Designing a nanobody against a cyanobacterial serine esterase

The site on this serine esterase from Cyanophyceae posed a mixed chemical problem. Built mostly from loops, it set nonpolar side chains, which tend to escape water, beside glutamates and polar groups, which are costly to bury without a partner.

Target sequence: MYQGLAESRQLLIDWLQSLESTTGVPLSRTILSGFSQGGAMTLDVGLNLPLAGLIVMSGYLHPDVETTTKSSFPPTLIMHGRNDEVVPLQAALKARETVESLGVATEYHEFDMGHEISPQMLEVLRNFVVNAIG

Starting nanobody: QVQLVESGGGSVQPGESLRLSCQASGRISNFDVMAWYRQAPGKQRELVARISIYGFTKYGDSAWGRFTISRDNTRNTVYLQMTSLNVEDTAVYYCNGANFDRWSSEKKDNYWGRGTQVTVSS

Modelled complex:
């Protein structure tokens, strides 16, 4: 579905920036999450928005993500399966290293699983969300 | 109604190159992972290389440094470029396509081609 990455990126940005007027909830109380390709988009788009947090599940970082000079970024949770055959663990580690080098407050967890979402992730997710907006 | 069709096999001399192709067709054609496996007579099937739909690759020990996997998602085709071939590379090469269920660690769809013979002899 991501034909034309630049187009998909802009559509997501526009939609997210409209959320305050359509929902009444500020972006500063909004968490963006995604799985796989959606996790990559979460980082790509979310780092440049004033969001409460980012949750990246089995994702990666696009090589052309623009780096901006900022004093703060949304806190970011990265969760990944050690046995992921679709997005290898090394891609998550590289994403972690890159965002940490930008100064992003990053929480990282590995699980004994593949390319999937599993119940063992729920407690980590819950704690992250509570800390980000609770 | 899902087919994986290999081509490009054949007989070559040591040191030569071959390029294998595998085209997916039918109800499922854009696999999360496509791979090449091989099986030599009397040996177990082994991974040669795999590539995810996002372009991430992994190579088996026997392929390291000599073979390159690539895929064209618009043509639902995976390729294996083999260089510096030696007699130990003689095997039937099988194309594999697989999807993964987001909620399970098990493969959801797992399809195999019929194989293509590669023979390296002087």

The structures and binding effects were computed, so they are presumably sensible estimates but not measurements. Numbering ran sequentially along each chain, with no antibody scheme. Mutated residues always belonged to the binder, and the residues they touched to the target.

The first variant had isoleucine in place of Tyr54, histidine in place of Arg102 and asparagine in place of Lys107. Tyr54, in CDR2, had hydrogen-bonded to Ser36 and lain against Gln37, Tyr60, Val86 and Val87. In CDR3, Arg102 had touched Phe35 and Ile117, while Lys107 grazed Glu85. What followed for predicted binding was impairment. Ile54 lost Ser36 and Val87, and His102 traded packing against Ile117 for His115. These losses may have outweighed a new salt bridge from binder Lys108 to Glu85.

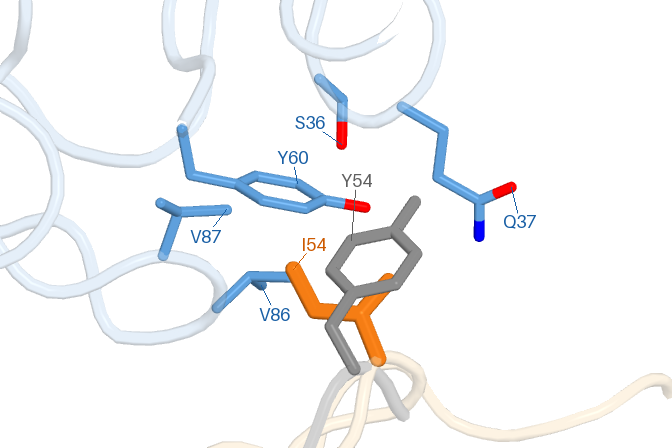
Isoleucine (orange) in place of Tyr54 (gray), with target Ser36, Tyr60, Val86 and Val87 in blue. Each close-up shows one of several predicted models, with close polar atoms joined by dashes; the discussion ignores those that don't recur across predictions.

Again from the start came tyrosine in place of Asp32, phenylalanine in place of Arg50 and aspartate in place of Tyr54. Asp32, in CDR1, had brushed Val86, and Arg50, in CDR2, had formed a salt bridge with Glu85. All told, this variant was predicted to bind far more weakly. No reliable pose emerged, perhaps partly because a carboxylate suited the target's valines poorly.

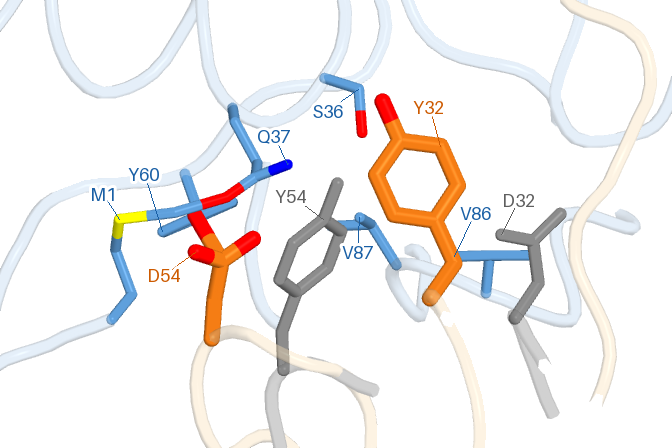
Aspartate in place of Tyr54 and tyrosine in place of Asp32, with target Tyr60 and Val86.

Next came leucine in place of Arg50, phenylalanine in place of Tyr54 and isoleucine in place of Arg102, altering partners of Glu85, Ser36 and Phe35. This was a predicted gain for binding and became the running best. The salt bridge and the Ser36 hydrogen bond disappeared, but packing survived, as did the backbone hydrogen bond from position 102 to Ile117. Burying fewer polar groups may have helped.

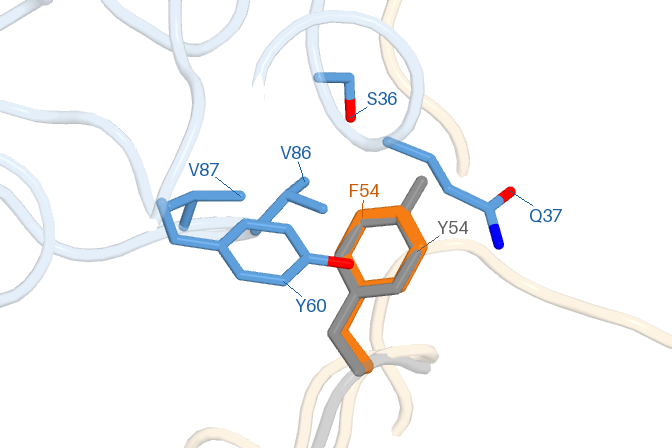
Phenylalanine in place of Tyr54, with target Ser36, Gln37 and Tyr60.

That design received tryptophan in place of Phe54, glutamine in place of Phe56 and tyrosine in place of Ser105. Both phenylalanines had touched Tyr60 and Val87, with Phe56 also reaching Pro88 and Ala91, and the Ser105 backbone had hydrogen-bonded to Glu116. Severe impairment of predicted binding followed. The binder could not be placed confidently, so crowding by the larger rings remained a guess.

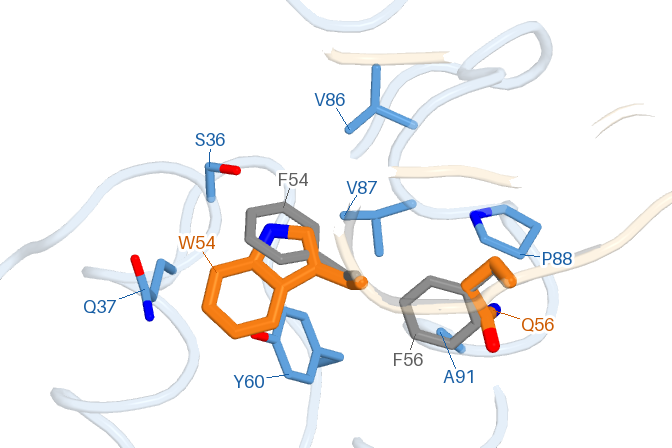
Tryptophan and glutamine in place of Phe54 and Phe56, overlaid on the earlier pose with target Tyr60 and Pro88.

Another variant had proline in place of Phe54, alanine in place of Phe56 and leucine in place of Ile102, the partner of Phe35 and Ile117. Overall, it was expected to bind far more weakly. Its pose was uncertain, plausibly because neither ring remained to cover Tyr60 and Val87.

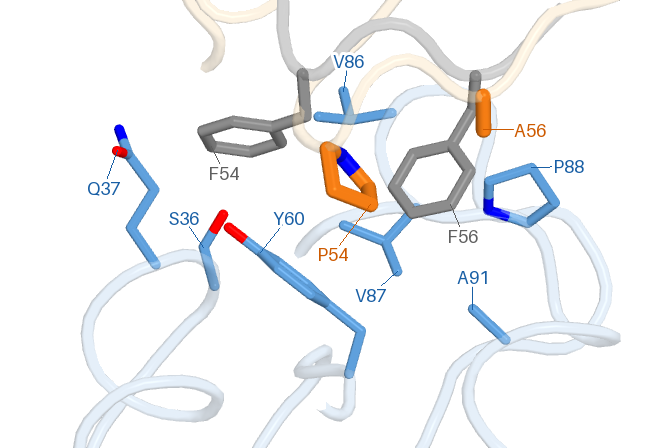
Proline and alanine in place of Phe54 and Phe56, with target Tyr60, Val87 and Pro88.

Asparagine in place of Phe54 came with tyrosine in place of Ile102 and isoleucine in place of Phe100, a CDR3 residue resting against Glu85 and Val86. The combination was a large loss for modelled binding. No dependable pose was found, and a small amide probably replaced the Phe54 ring poorly.

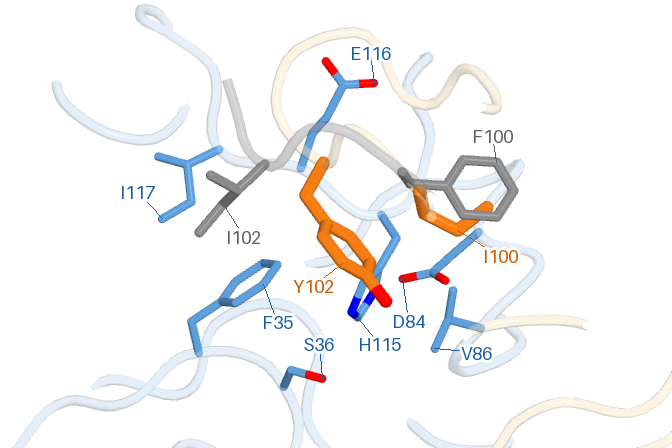
Tyrosine and isoleucine in place of Ile102 and Phe100, overlaid on the earlier pose with target Phe35 and Val86.

Isoleucine in place of Phe100 returned, with leucine in place of Val33 and asparagine in place of Ser104. Val33, in CDR1, had touched Glu85 and Val86, while Ser104 skimmed Glu116. Predicted binding was enhanced, making this the running best. Leu33 kept both contacts, Ile100 kept Val86, binder Lys58 paired with Glu85, and binder Ser105 reached Gly114. The aliphatic pair may have let the loops settle more closely, though no mutation was isolated.

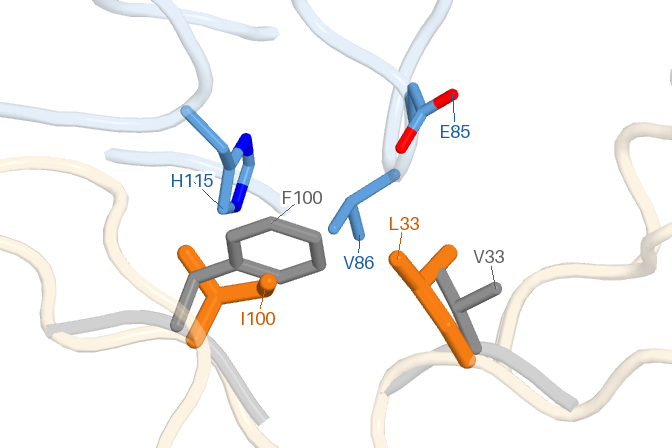
Leucine and isoleucine in place of Val33 and Phe100, with target Glu85, Val86 and His115.

On this background came tyrosine in place of Phe54 and phenylalanine in place of Ile100, both Val86 contacts, and asparagine in place of Asp101, which had grazed His115. All told, computed binding was weaker. Tyr54 regained the Ser36 hydrogen bond, but the Lys58 salt bridge was lost. The hydroxyl apparently offered too little to offset the other changes.

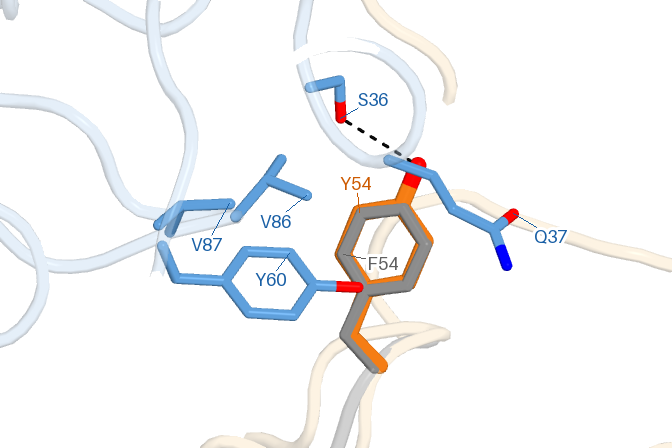
Tyrosine in place of Phe54, with target Ser36, Gln37 and Tyr60.

The next variant carried tyrosine in place of Asp32, leucine in place of Ile102 and methionine in place of Ser105, which had nestled against Gly114 and hydrogen-bonded to Glu116. These mutations were a heavy predicted loss. The pose was unresolved, though losing serine's small polar side chain was one plausible cause.

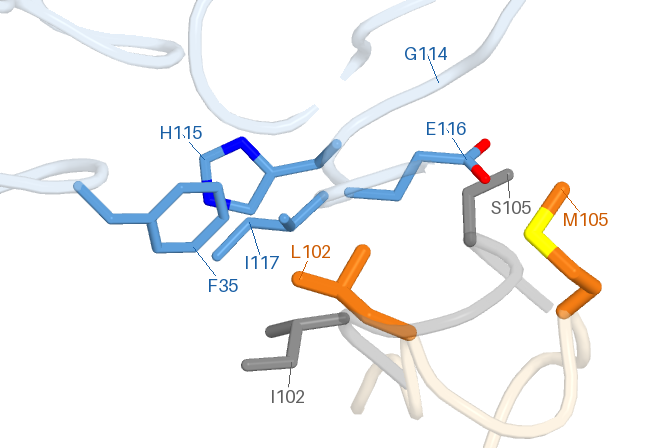
Methionine and leucine in place of Ser105 and Ile102, overlaid on the earlier pose with target Phe35 and Glu116.

The running best was then changed by threonine in place of Asp32, valine in place of Phe54 and isoleucine in place of Phe56, all along the target's Val86 to Pro88 stretch. Predicted binding was greatly impaired. Thr32 met Val86, but Val54 lost Gln37 and Val86, and Ile56 retained only Pro88. Branched aliphatic side chains seemingly lacked the rings' reach.

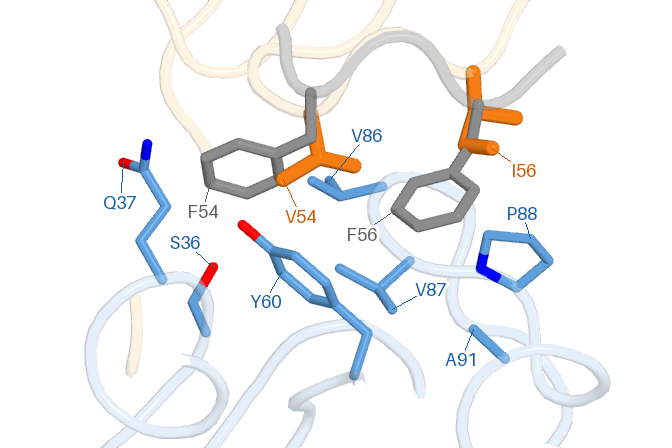
Valine and isoleucine in place of Phe54 and Phe56, with target Tyr60, Val87 and Pro88.

Isoleucine in place of Phe56 recurred with arginine in place of Asp32 and serine in place of Leu50, by now only lightly touching Glu85. Altogether, this variant was modelled as binding far more weakly. Without a trustworthy pose, the missing ring was only a suspect.

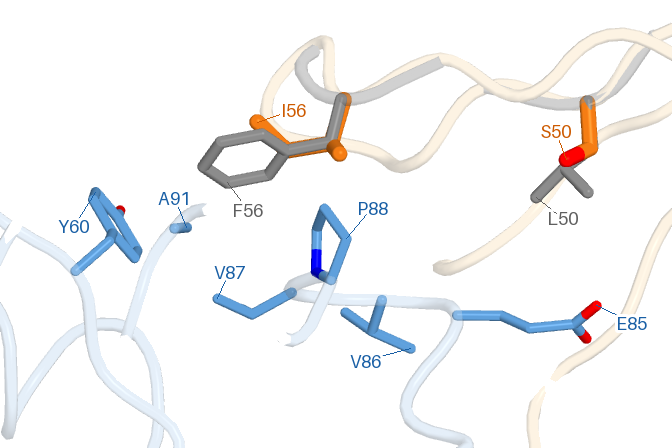
Isoleucine and serine in place of Phe56 and Leu50, overlaid on the earlier pose with target Glu85 and Pro88.

Asparagine in place of Phe54, tyrosine in place of Phe56 and glutamine in place of Ser105 altered the contacts with Tyr60 and Glu116 together. This was a large loss for predicted binding. No settled pose resulted, possibly because two separate footholds were disturbed.

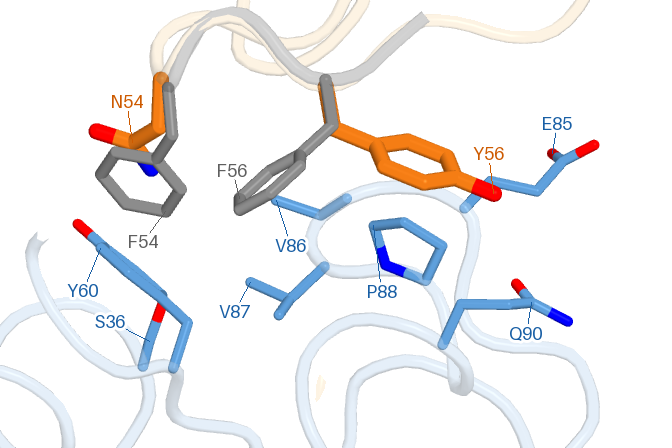
Tyrosine and asparagine in place of Phe56 and Phe54, overlaid on the earlier pose with target Tyr60 and Pro88.

The running best next took alanine in place of Leu50, tyrosine in place of Phe54 and lysine in place of Ile100, around target Glu85 and Val86. What followed was severe predicted impairment. Tyr54 bonded to Ser36, Ala50 made no lasting contact, and Lys100 left Val86 and paired with Glu85 instead of binder Lys58 doing so. The polar contacts probably failed to repay the lost nonpolar surface.

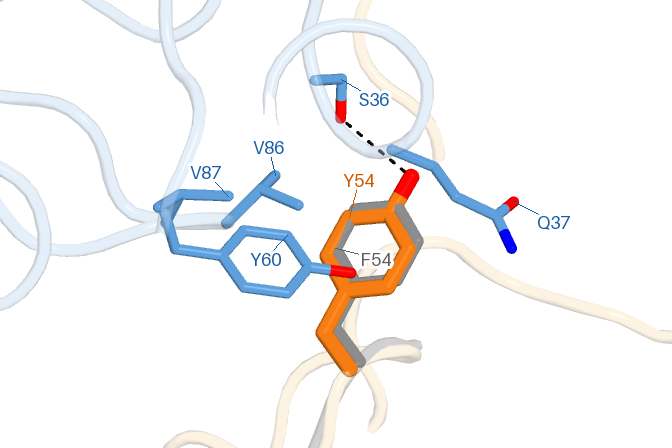
Tyrosine in place of Phe54, with target Ser36, Val86 and Val87.

Arginine in place of Leu50, beside Glu85, came with asparagine in place of Asp101 and arginine in place of Lys108, which had lacked a stable partner. All told, this variant was predicted to bind more strongly, and it became the running best. Both arginines formed salt bridges with Glu85, replacing that of Lys58. Binder Ser105 added a backbone hydrogen bond to Glu116, while Ile100 left Val86. Two guanidinium groups around one carboxylate offered the likeliest explanation.

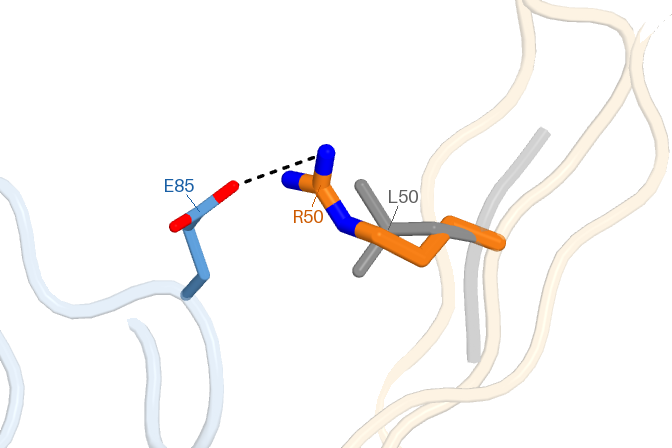
Arginine in place of Leu50, with target Glu85.

That design received aspartate in place of Phe56, histidine in place of Asn104 and threonine in place of Ser105. Phe56 had covered Tyr60 and Pro88, Asn104 had skimmed Glu116, and Ser105 had hydrogen-bonded to Gly114 and Glu116. The set was a large loss for computed binding. No credible pose remained, perhaps because a charge now faced a nonpolar patch.

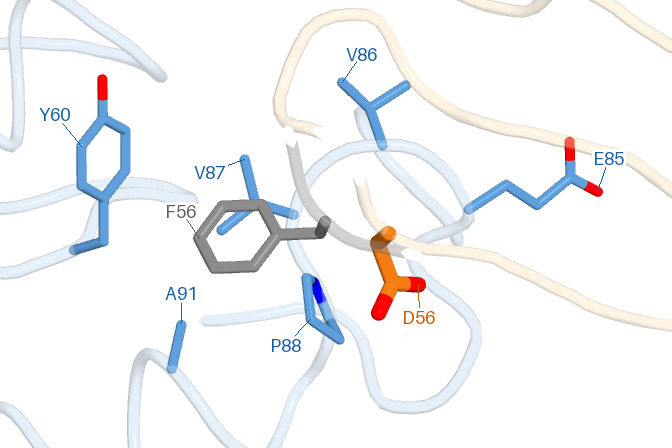
Aspartate in place of Phe56, with target Tyr60, Val87, Pro88 and Ala91.

The best design, predicted to bind far better than the start, carried Leu33, Phe54, Ile100, Asn101, Ile102, Asn104 and Arg108, with Arg50 restored.

Final sequence: QVQLVESGGGSVQPGESLRLSCQASGRISNFDLMAWYRQAPGKQRELVARISIFGFTKYGDSAWGRFTISRDNTRNTVYLQMTSLNVEDTAVYYCNGANINIWNSEKRDNYWGRGTQVTVSS

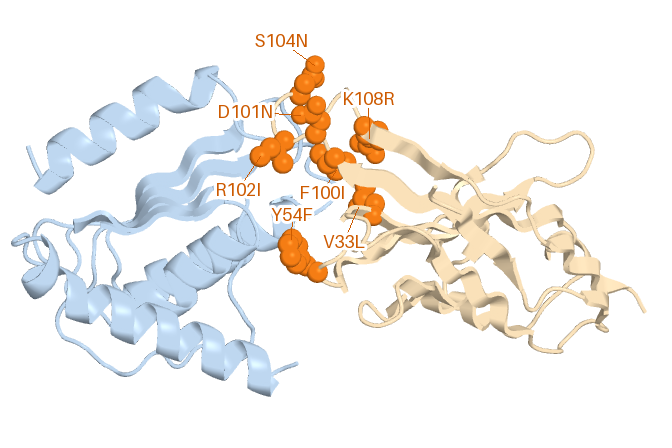
The final complex, with the target pale blue, the binder pale orange and side chains differing from the start as orange spheres.

The predictions favored phenylalanines at binder positions 54 and 56, spread over target Tyr60 and Val86 to Pro88. They favored aliphatic residues at 33, 100 and 102, and arginines at 50 and 108 facing target Glu85, although leucine at 50 also served. Binder Ser52 and Ser105 supplied close hydrogen bonds, while Trp103 and the backbone of 102 held target Ile117. Mutations always came in groups, so individual blame stayed uncertain, but the predictions argued against small or charged residues at 54, lysine at 100, and replacing Asp32, Phe56 or Ser105.